The binder covered a mostly helical surface of the regulatory protein RecX from Proteinivorax, where leucines and aromatic rings lay among lysines and arginines.

Target sequence, possibly a single domain: MKKAIGKALRYLSYRARTELELKNYLDKKGVPQRDIEEIISELKNYGYINDDEYATQFINYQAFTKLKGPQKIKFELTKRGISRETMDSVFESLEIDFLEIAKKVTVKKKSTKTAQQLYGHLIRRGFYHNHAMYAIKALEKEEG

Starting minibinder, 74 residues: QPFLSARAFAYFLFRLAALLARLAAETKDPERQRRIAEKLRELIRARDAGDLPAMRRIIGELADILEEDDDDDD

Here is the predicted structure of the unmutated complex.
């Protein structure tokens, strides 16, 4: 048990982790499933693991620093083990204006891409179809 | 940790190290207690300097001390 706790805390020292990430790590290290569940429960109770906090910080970073759209962000959170219920609740709470973020991307890329290329780029970054269309239309109107 | 400030993550690392130190200190050995105390002093200096790599190294060293209990029993 102490060896497994030491492994868990060392793993958390490199970056924030989700519950699923820690479970998978401990499983890979050969920790018995019962012990994994106990460690996770303890670390959650004391606030060393918090998927809601993880999702909140991840969404803000991906949206405002990396300028990613909601579909890409949701895909990445799912891979990390964040539940649909958790991500839906956090997205609703944050009320991020993804059209405005899409507009920032179009301004940054307008000198290197056609409108058709910008649309594909925005879709690959995870923006909804309507936000991609409106962001490009807003750019075209501003440029006349 | 790209989506947390360095200050916020340093606080989190300090809490991790404190937990490790507490668990390792359950084994009442004067030499172990001295080793843990020295690591905690190093941790405080690293936190005050904002040196996240040093804090992470110290966490690894505290985890090694804790794991000595399990290895010795084997």

The binder's N-terminal loop lay against target Y54, Q57, F58 and Y61. Its first helix covered target L9, L12, S13 and Y48, while its third helix and acidic tail faced target K2, K3 and R10. All structures and outcomes here were computed, not measured. Each step replaced binder residues in the working design, the best up to that point.

## Step 1: L20I and E42Q

Carrying L20I and E42Q, the complex appeared less stable in the prediction than the starting one. In the first helix, I20 met target L9 as leucine had, and position 42 in the second helix made no lasting contact either way. The contacts did not explain the decline.

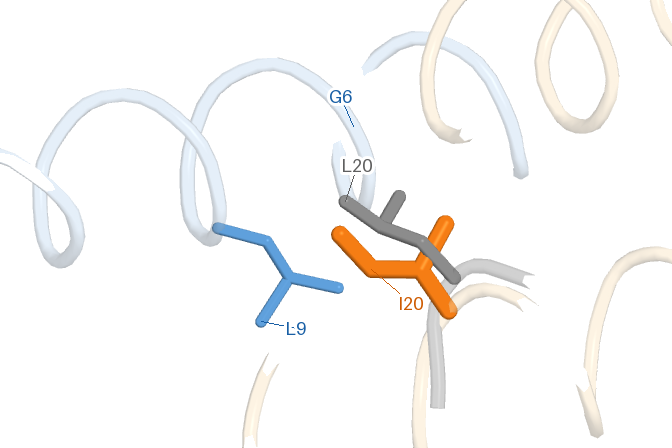
L20I beside target G6 and L9, with the old side chain gray, the new one orange and target residues blue. In every panel, a dashed line is a polar contact in that particular model; the description keeps to bonds found in a majority of the models.

## Step 2: L13F and D69F

For L13F with D69F, the call was that predicted binding fell sharply. Binder L13 had rested against target S13, and D69 had formed a salt bridge with target K2. The variant could not be placed reliably, so crowding by F13 and loss of the charge pair were only possible causes.

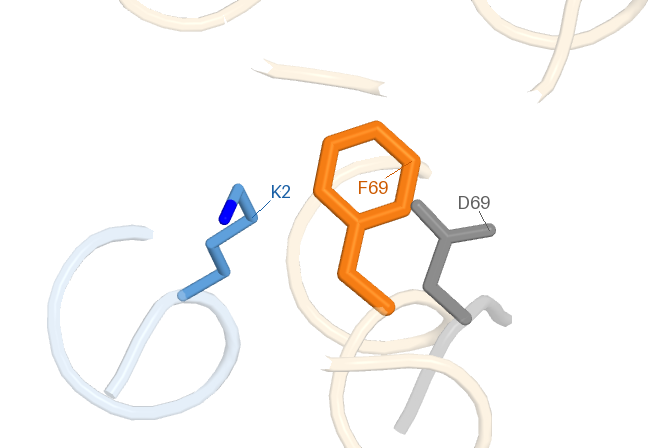
D69F near target K2.

## Step 3: L13T, E26D and D70E

L13T, E26D and D70E probably left the binder holding the target much less tightly, according to the model. The smaller, polar T13 lost target S13. D26 exchanged a salt bridge with target K2 for a backbone hydrogen bond, while E70 paired with K2 but gave up K3. Binder F3, L4 and F9 also lost contacts, suggesting a disturbance along the interface.

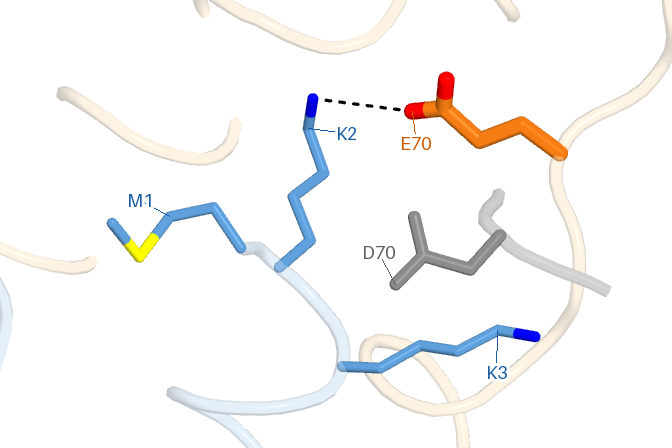
D70E with target M1, K2 and K3.

## Step 4: F3Y, F9I and F12Y

With F3Y, F9I and F12Y, predicted affinity decreased. Binder F3 had nestled among target A16, Y54, Q57, F58 and Y61, but tyrosine kept only Q57 and Y61. I9 lost the phenylalanine's hold on target S13, Y14 and R15. Y12 traded packing against target L12 and Y48 for a hydrogen bond to the L12 backbone, apparently too little to offset the combined losses.

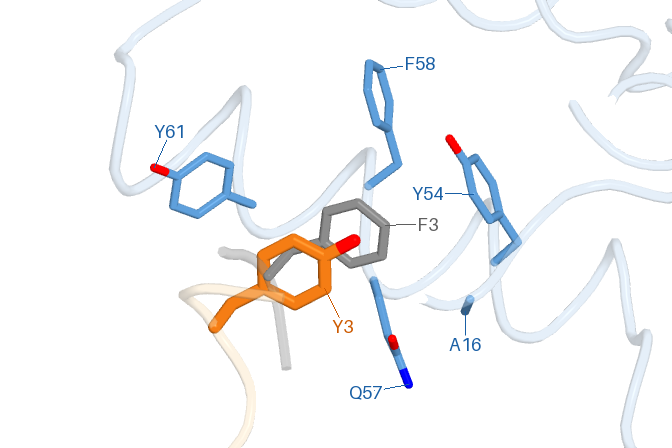
F3Y among target A16, Y54, Q57, F58 and Y61.

## Step 5: A63W

Carrying A63W, the modelled complex appeared far less stable than the working design. Alanine in the third helix had only grazed target G6 and R10, whereas tryptophan pressed against both. However, R10 lost its hydrogen bond to the binder G60 backbone and its salt bridge with binder D64. The large ring seemed to add contact at the expense of its neighbours' polar interactions.

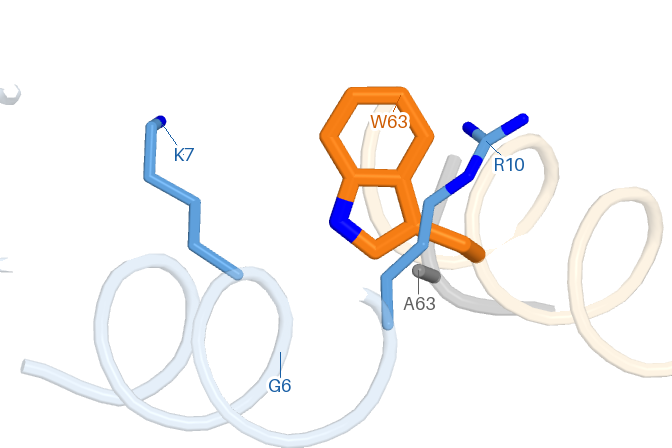
A63W beside target G6, K7 and R10.

## Step 6: F12V and R56L

For F12V with R56L, predicted binding was far down, and no dependable arrangement emerged. Binder F12 had covered target L12 and Y48, while R56 had lain along target S13 and Y14, hydrogen bonding to the S13 backbone. Valine has less reach and leucine's side chain cannot donate that bond, so either could have contributed.

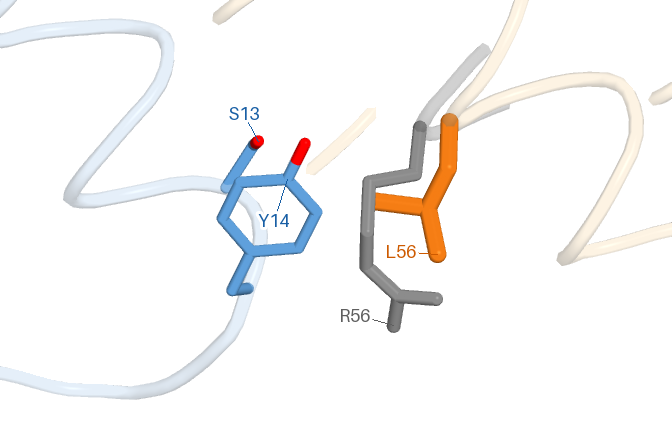
R56L near target S13 and Y14.

## Step 7: L16P, R56V and E67R

L16P, R56V and E67R were expected to leave binding much weaker, with the binder's position uncertain. Binder L16 had sat among target L9, L12, S13 and Y48, and proline tends to break a helix. V56 removed the arginine's hydrogen bond donor, and R67 put a positive charge where glutamate had paired with target R10. Their effects could not be separated.

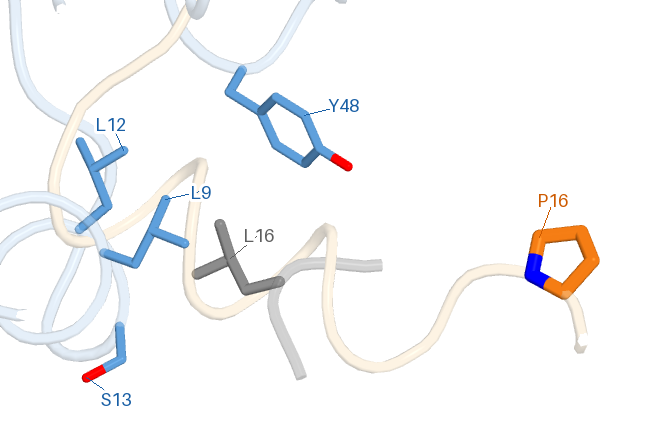
L16P laid onto the earlier design's pose, with target L9, L12, S13 and Y48.

## Step 8: R15I

The R15I variant's predicted affinity decreased greatly. Isoleucine still leaned against target Y48, but the hydrogen bonds from binder position 15 to Y48 and the target Y46 backbone disappeared. Binder R56 and I59 slipped off target S13, and binder R32 approached the like-charged target K2. Arginine's polar contacts therefore seemed to help align the whole binder.

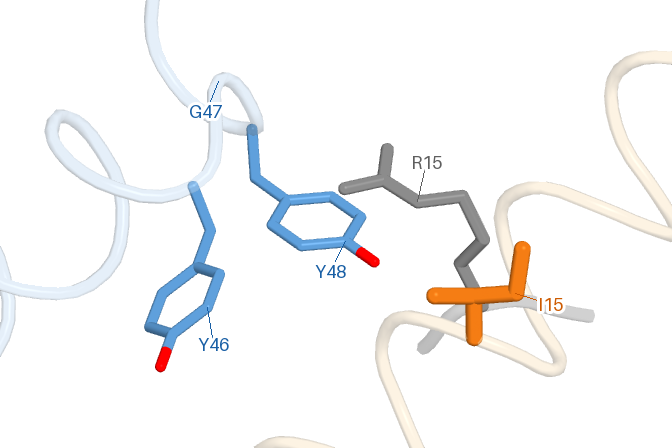
R15I beside target Y46, G47 and Y48.

## Step 9: P2S, L66Y and D70S

Carrying P2S, L66Y and D70S, the modelled complex appeared more stable, and this variant became the working design. Near the end of the third helix, Y66 kept leucine's contact with target K2 and also reached I5. The serines only brushed the target, S2 at Y61 and S70 at K2, where their predecessors had made firmer contacts. The added aromatic surface was a plausible source of the gain, but was not tested alone.

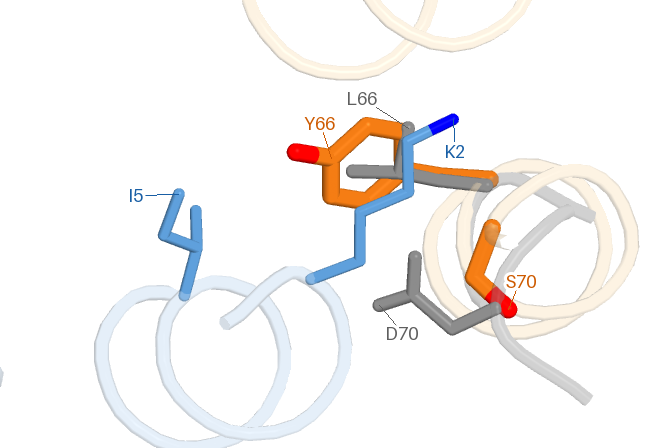
D70S and L66Y near target K2 and I5, with the old binder laid onto the new pose.

## Step 10: L20A

For L20A, predicted binding was up, and the replacement was kept. Alanine largely withdrew from target L9, which binder I59 now reached, while binder A63 eased away from target R10. A small, helix-favoring residue may have let the helices settle more closely around L9. That reading also fitted the lack of benefit from isoleucine in step 1.

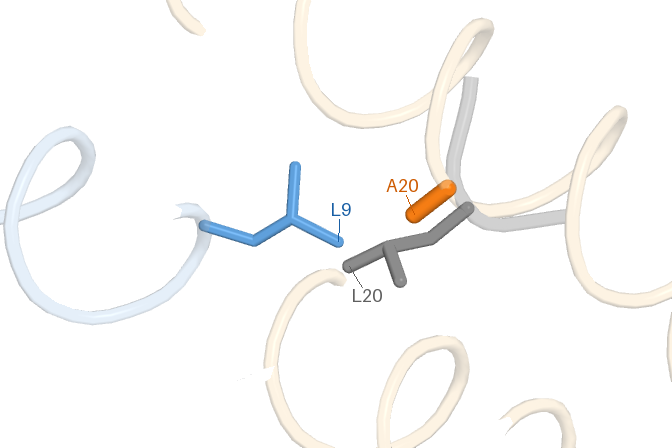
L20A beside target L9.

## Step 11: S2N and L4V

S2N and L4V probably left the binder gripping more tightly, by the model's estimate, and both were carried forward. In the N-terminal loop, N2 skimmed target Y61 as serine had. V4 exchanged leucine's packing against target Q57 for light touches on A16 and Q57. These contacts offered no clear reason for the gain.

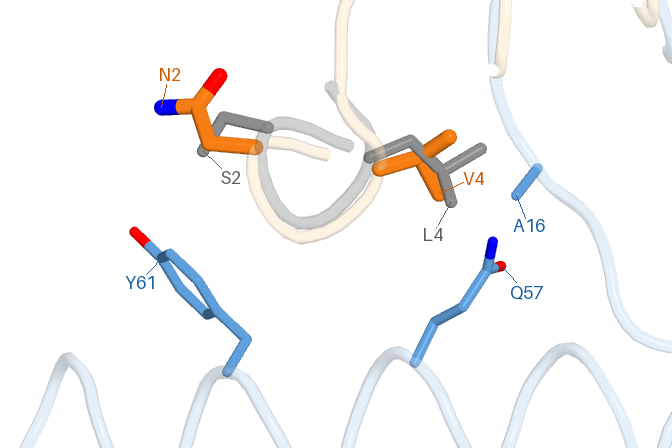
L4V and S2N near target A16, Q57 and Y61.

## Step 12: L16Y and D64E

With L16Y and D64E, predicted affinity dropped steeply, and the model found no convincing placement. Tyrosine may have been too large and polar for the leucine's site among target L9, L12, S13 and Y48. Glutamate kept the charge of binder D64, but its extra length could have upset the pairing with target R10.

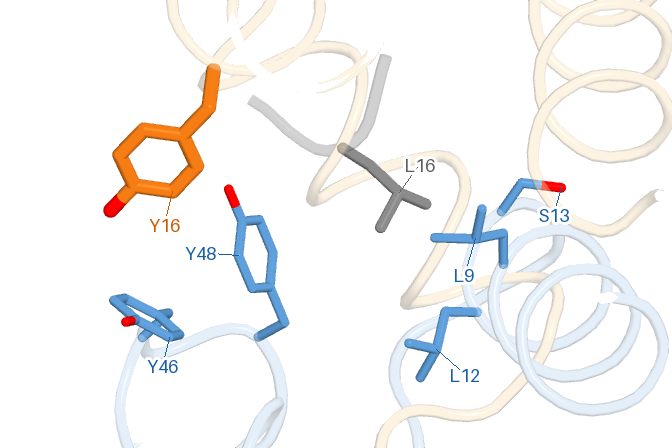
L16Y laid onto the earlier design's pose, with target L9, L12, S13, Y46 and Y48.

## Step 13: F9W, L13A and Y66E

Carrying F9W, L13A and Y66E, the computed complex appeared much less stable than the working design. W9 retained the contacts with target S13, Y14 and R15. A13 no longer reached target S13, and E66 only grazed target K2, I5 and G6, despite a charge complementary to lysine. Lost packing at binder positions 13 and 66 was a likely explanation, although tryptophan could not be cleared.

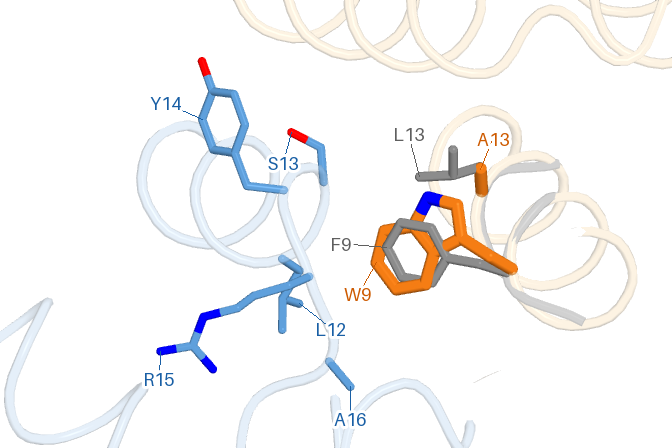
F9W and L13A with target L12, S13, Y14, R15 and A16.

## Step 14: F3D and L23T

For F3D with L23T, predicted binding was heavily down, and the complex could not be modelled with confidence. Binder L23 had made only glancing contact with target I5 and L9. Suspicion fell more on D3, which offered a small, charged group to the largely aromatic pocket that phenylalanine had filled.

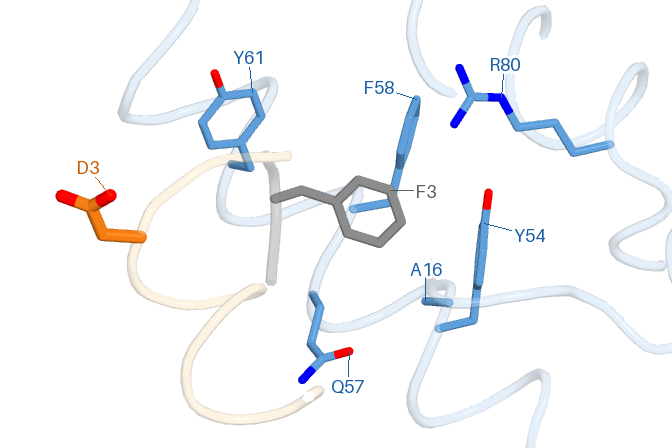
F3D laid onto the earlier design's pose, with target A16, Y54, Q57, F58, Y61 and R80.

## Step 15: N2E and I59S

N2E and I59S were expected to leave the binder attached less tightly. E2 gained packing and a hydrogen bond with target Y61. S59, however, lost isoleucine's contacts with target L9 and S13, and binder L19 also left L9. The loss of nonpolar cover appeared to outweigh the new bond.

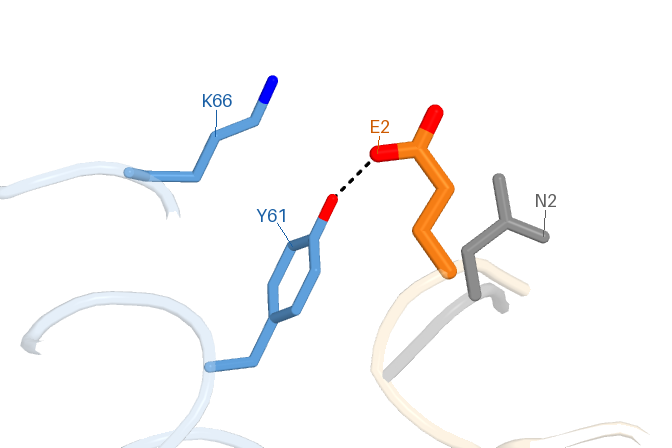
N2E near target Y61 and K66.

## Step 16: F3I and E67D

With F3I and E67D, predicted affinity decreased substantially. I3 kept most of the phenylalanine's pocket but missed target Y61. The shorter D67 lost the salt bridge with target R10 and retained only faint contact there and at K2 and K3. Both replacements preserved general chemical character, which suggested that reach mattered at one or both sites.

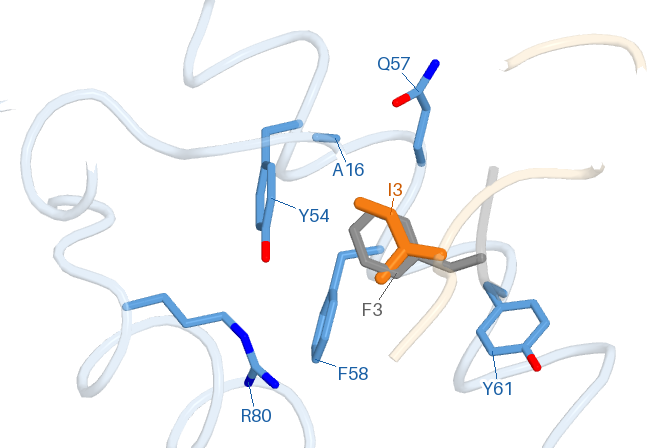
F3I among target A16, Y54, Q57, F58, Y61 and R80.

## Step 17: I59A

Carrying I59A, the modelled complex appeared less stable than the working design. Like serine, alanine failed to reach target L9 and S13, and binder L19 again lost L9. This single replacement supported the inference from step 15 that position 59 needed nonpolar bulk.

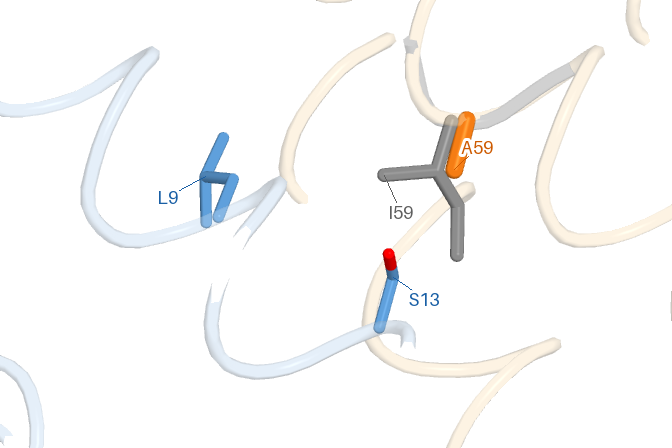
I59A beside target L9 and S13.

## What the target favored

The best design came from step 11 and carried P2N, L4V, L20A, L66Y and D70S relative to the start. It was predicted to bind far better, with a confidently modelled interface.

Final sequence: QNFVSARAFAYFLFRLAALAARLAAETKDPERQRRIAEKLRELIRARDAGDLPAMRRIIGELADIYEEDSDDDD

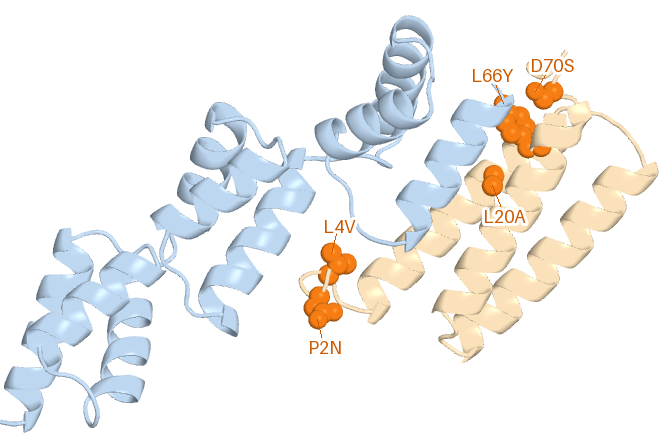
The final complex, with the target pale blue, the binder pale orange and side chains that differ from the start as orange spheres.

The predictions favored a nonpolar centre over target L9, L12, S13 and Y48, built from binder F12, L13, L16, L19 and I59, with a small residue at binder position 20. They also favored phenylalanine at binder position 3 in the aromatic pocket, F9 across target S13 to R15, and Y66 against target K2 and I5. Around this packing, binder R15 supplied hydrogen bonds to target Y46 and Y48, R56 lay along target S13 and Y14, and D64 and E67 paired with target R10.

The clearest changes to avoid, each tested alone, were a bulky ring at binder position 63, a purely nonpolar side chain at 15 and a small one at 59. Evidence from combined replacements was less certain, but favored keeping the size and shape of binder residues 3, 12, 13 and 16, and the length and charge of the acids facing target R10.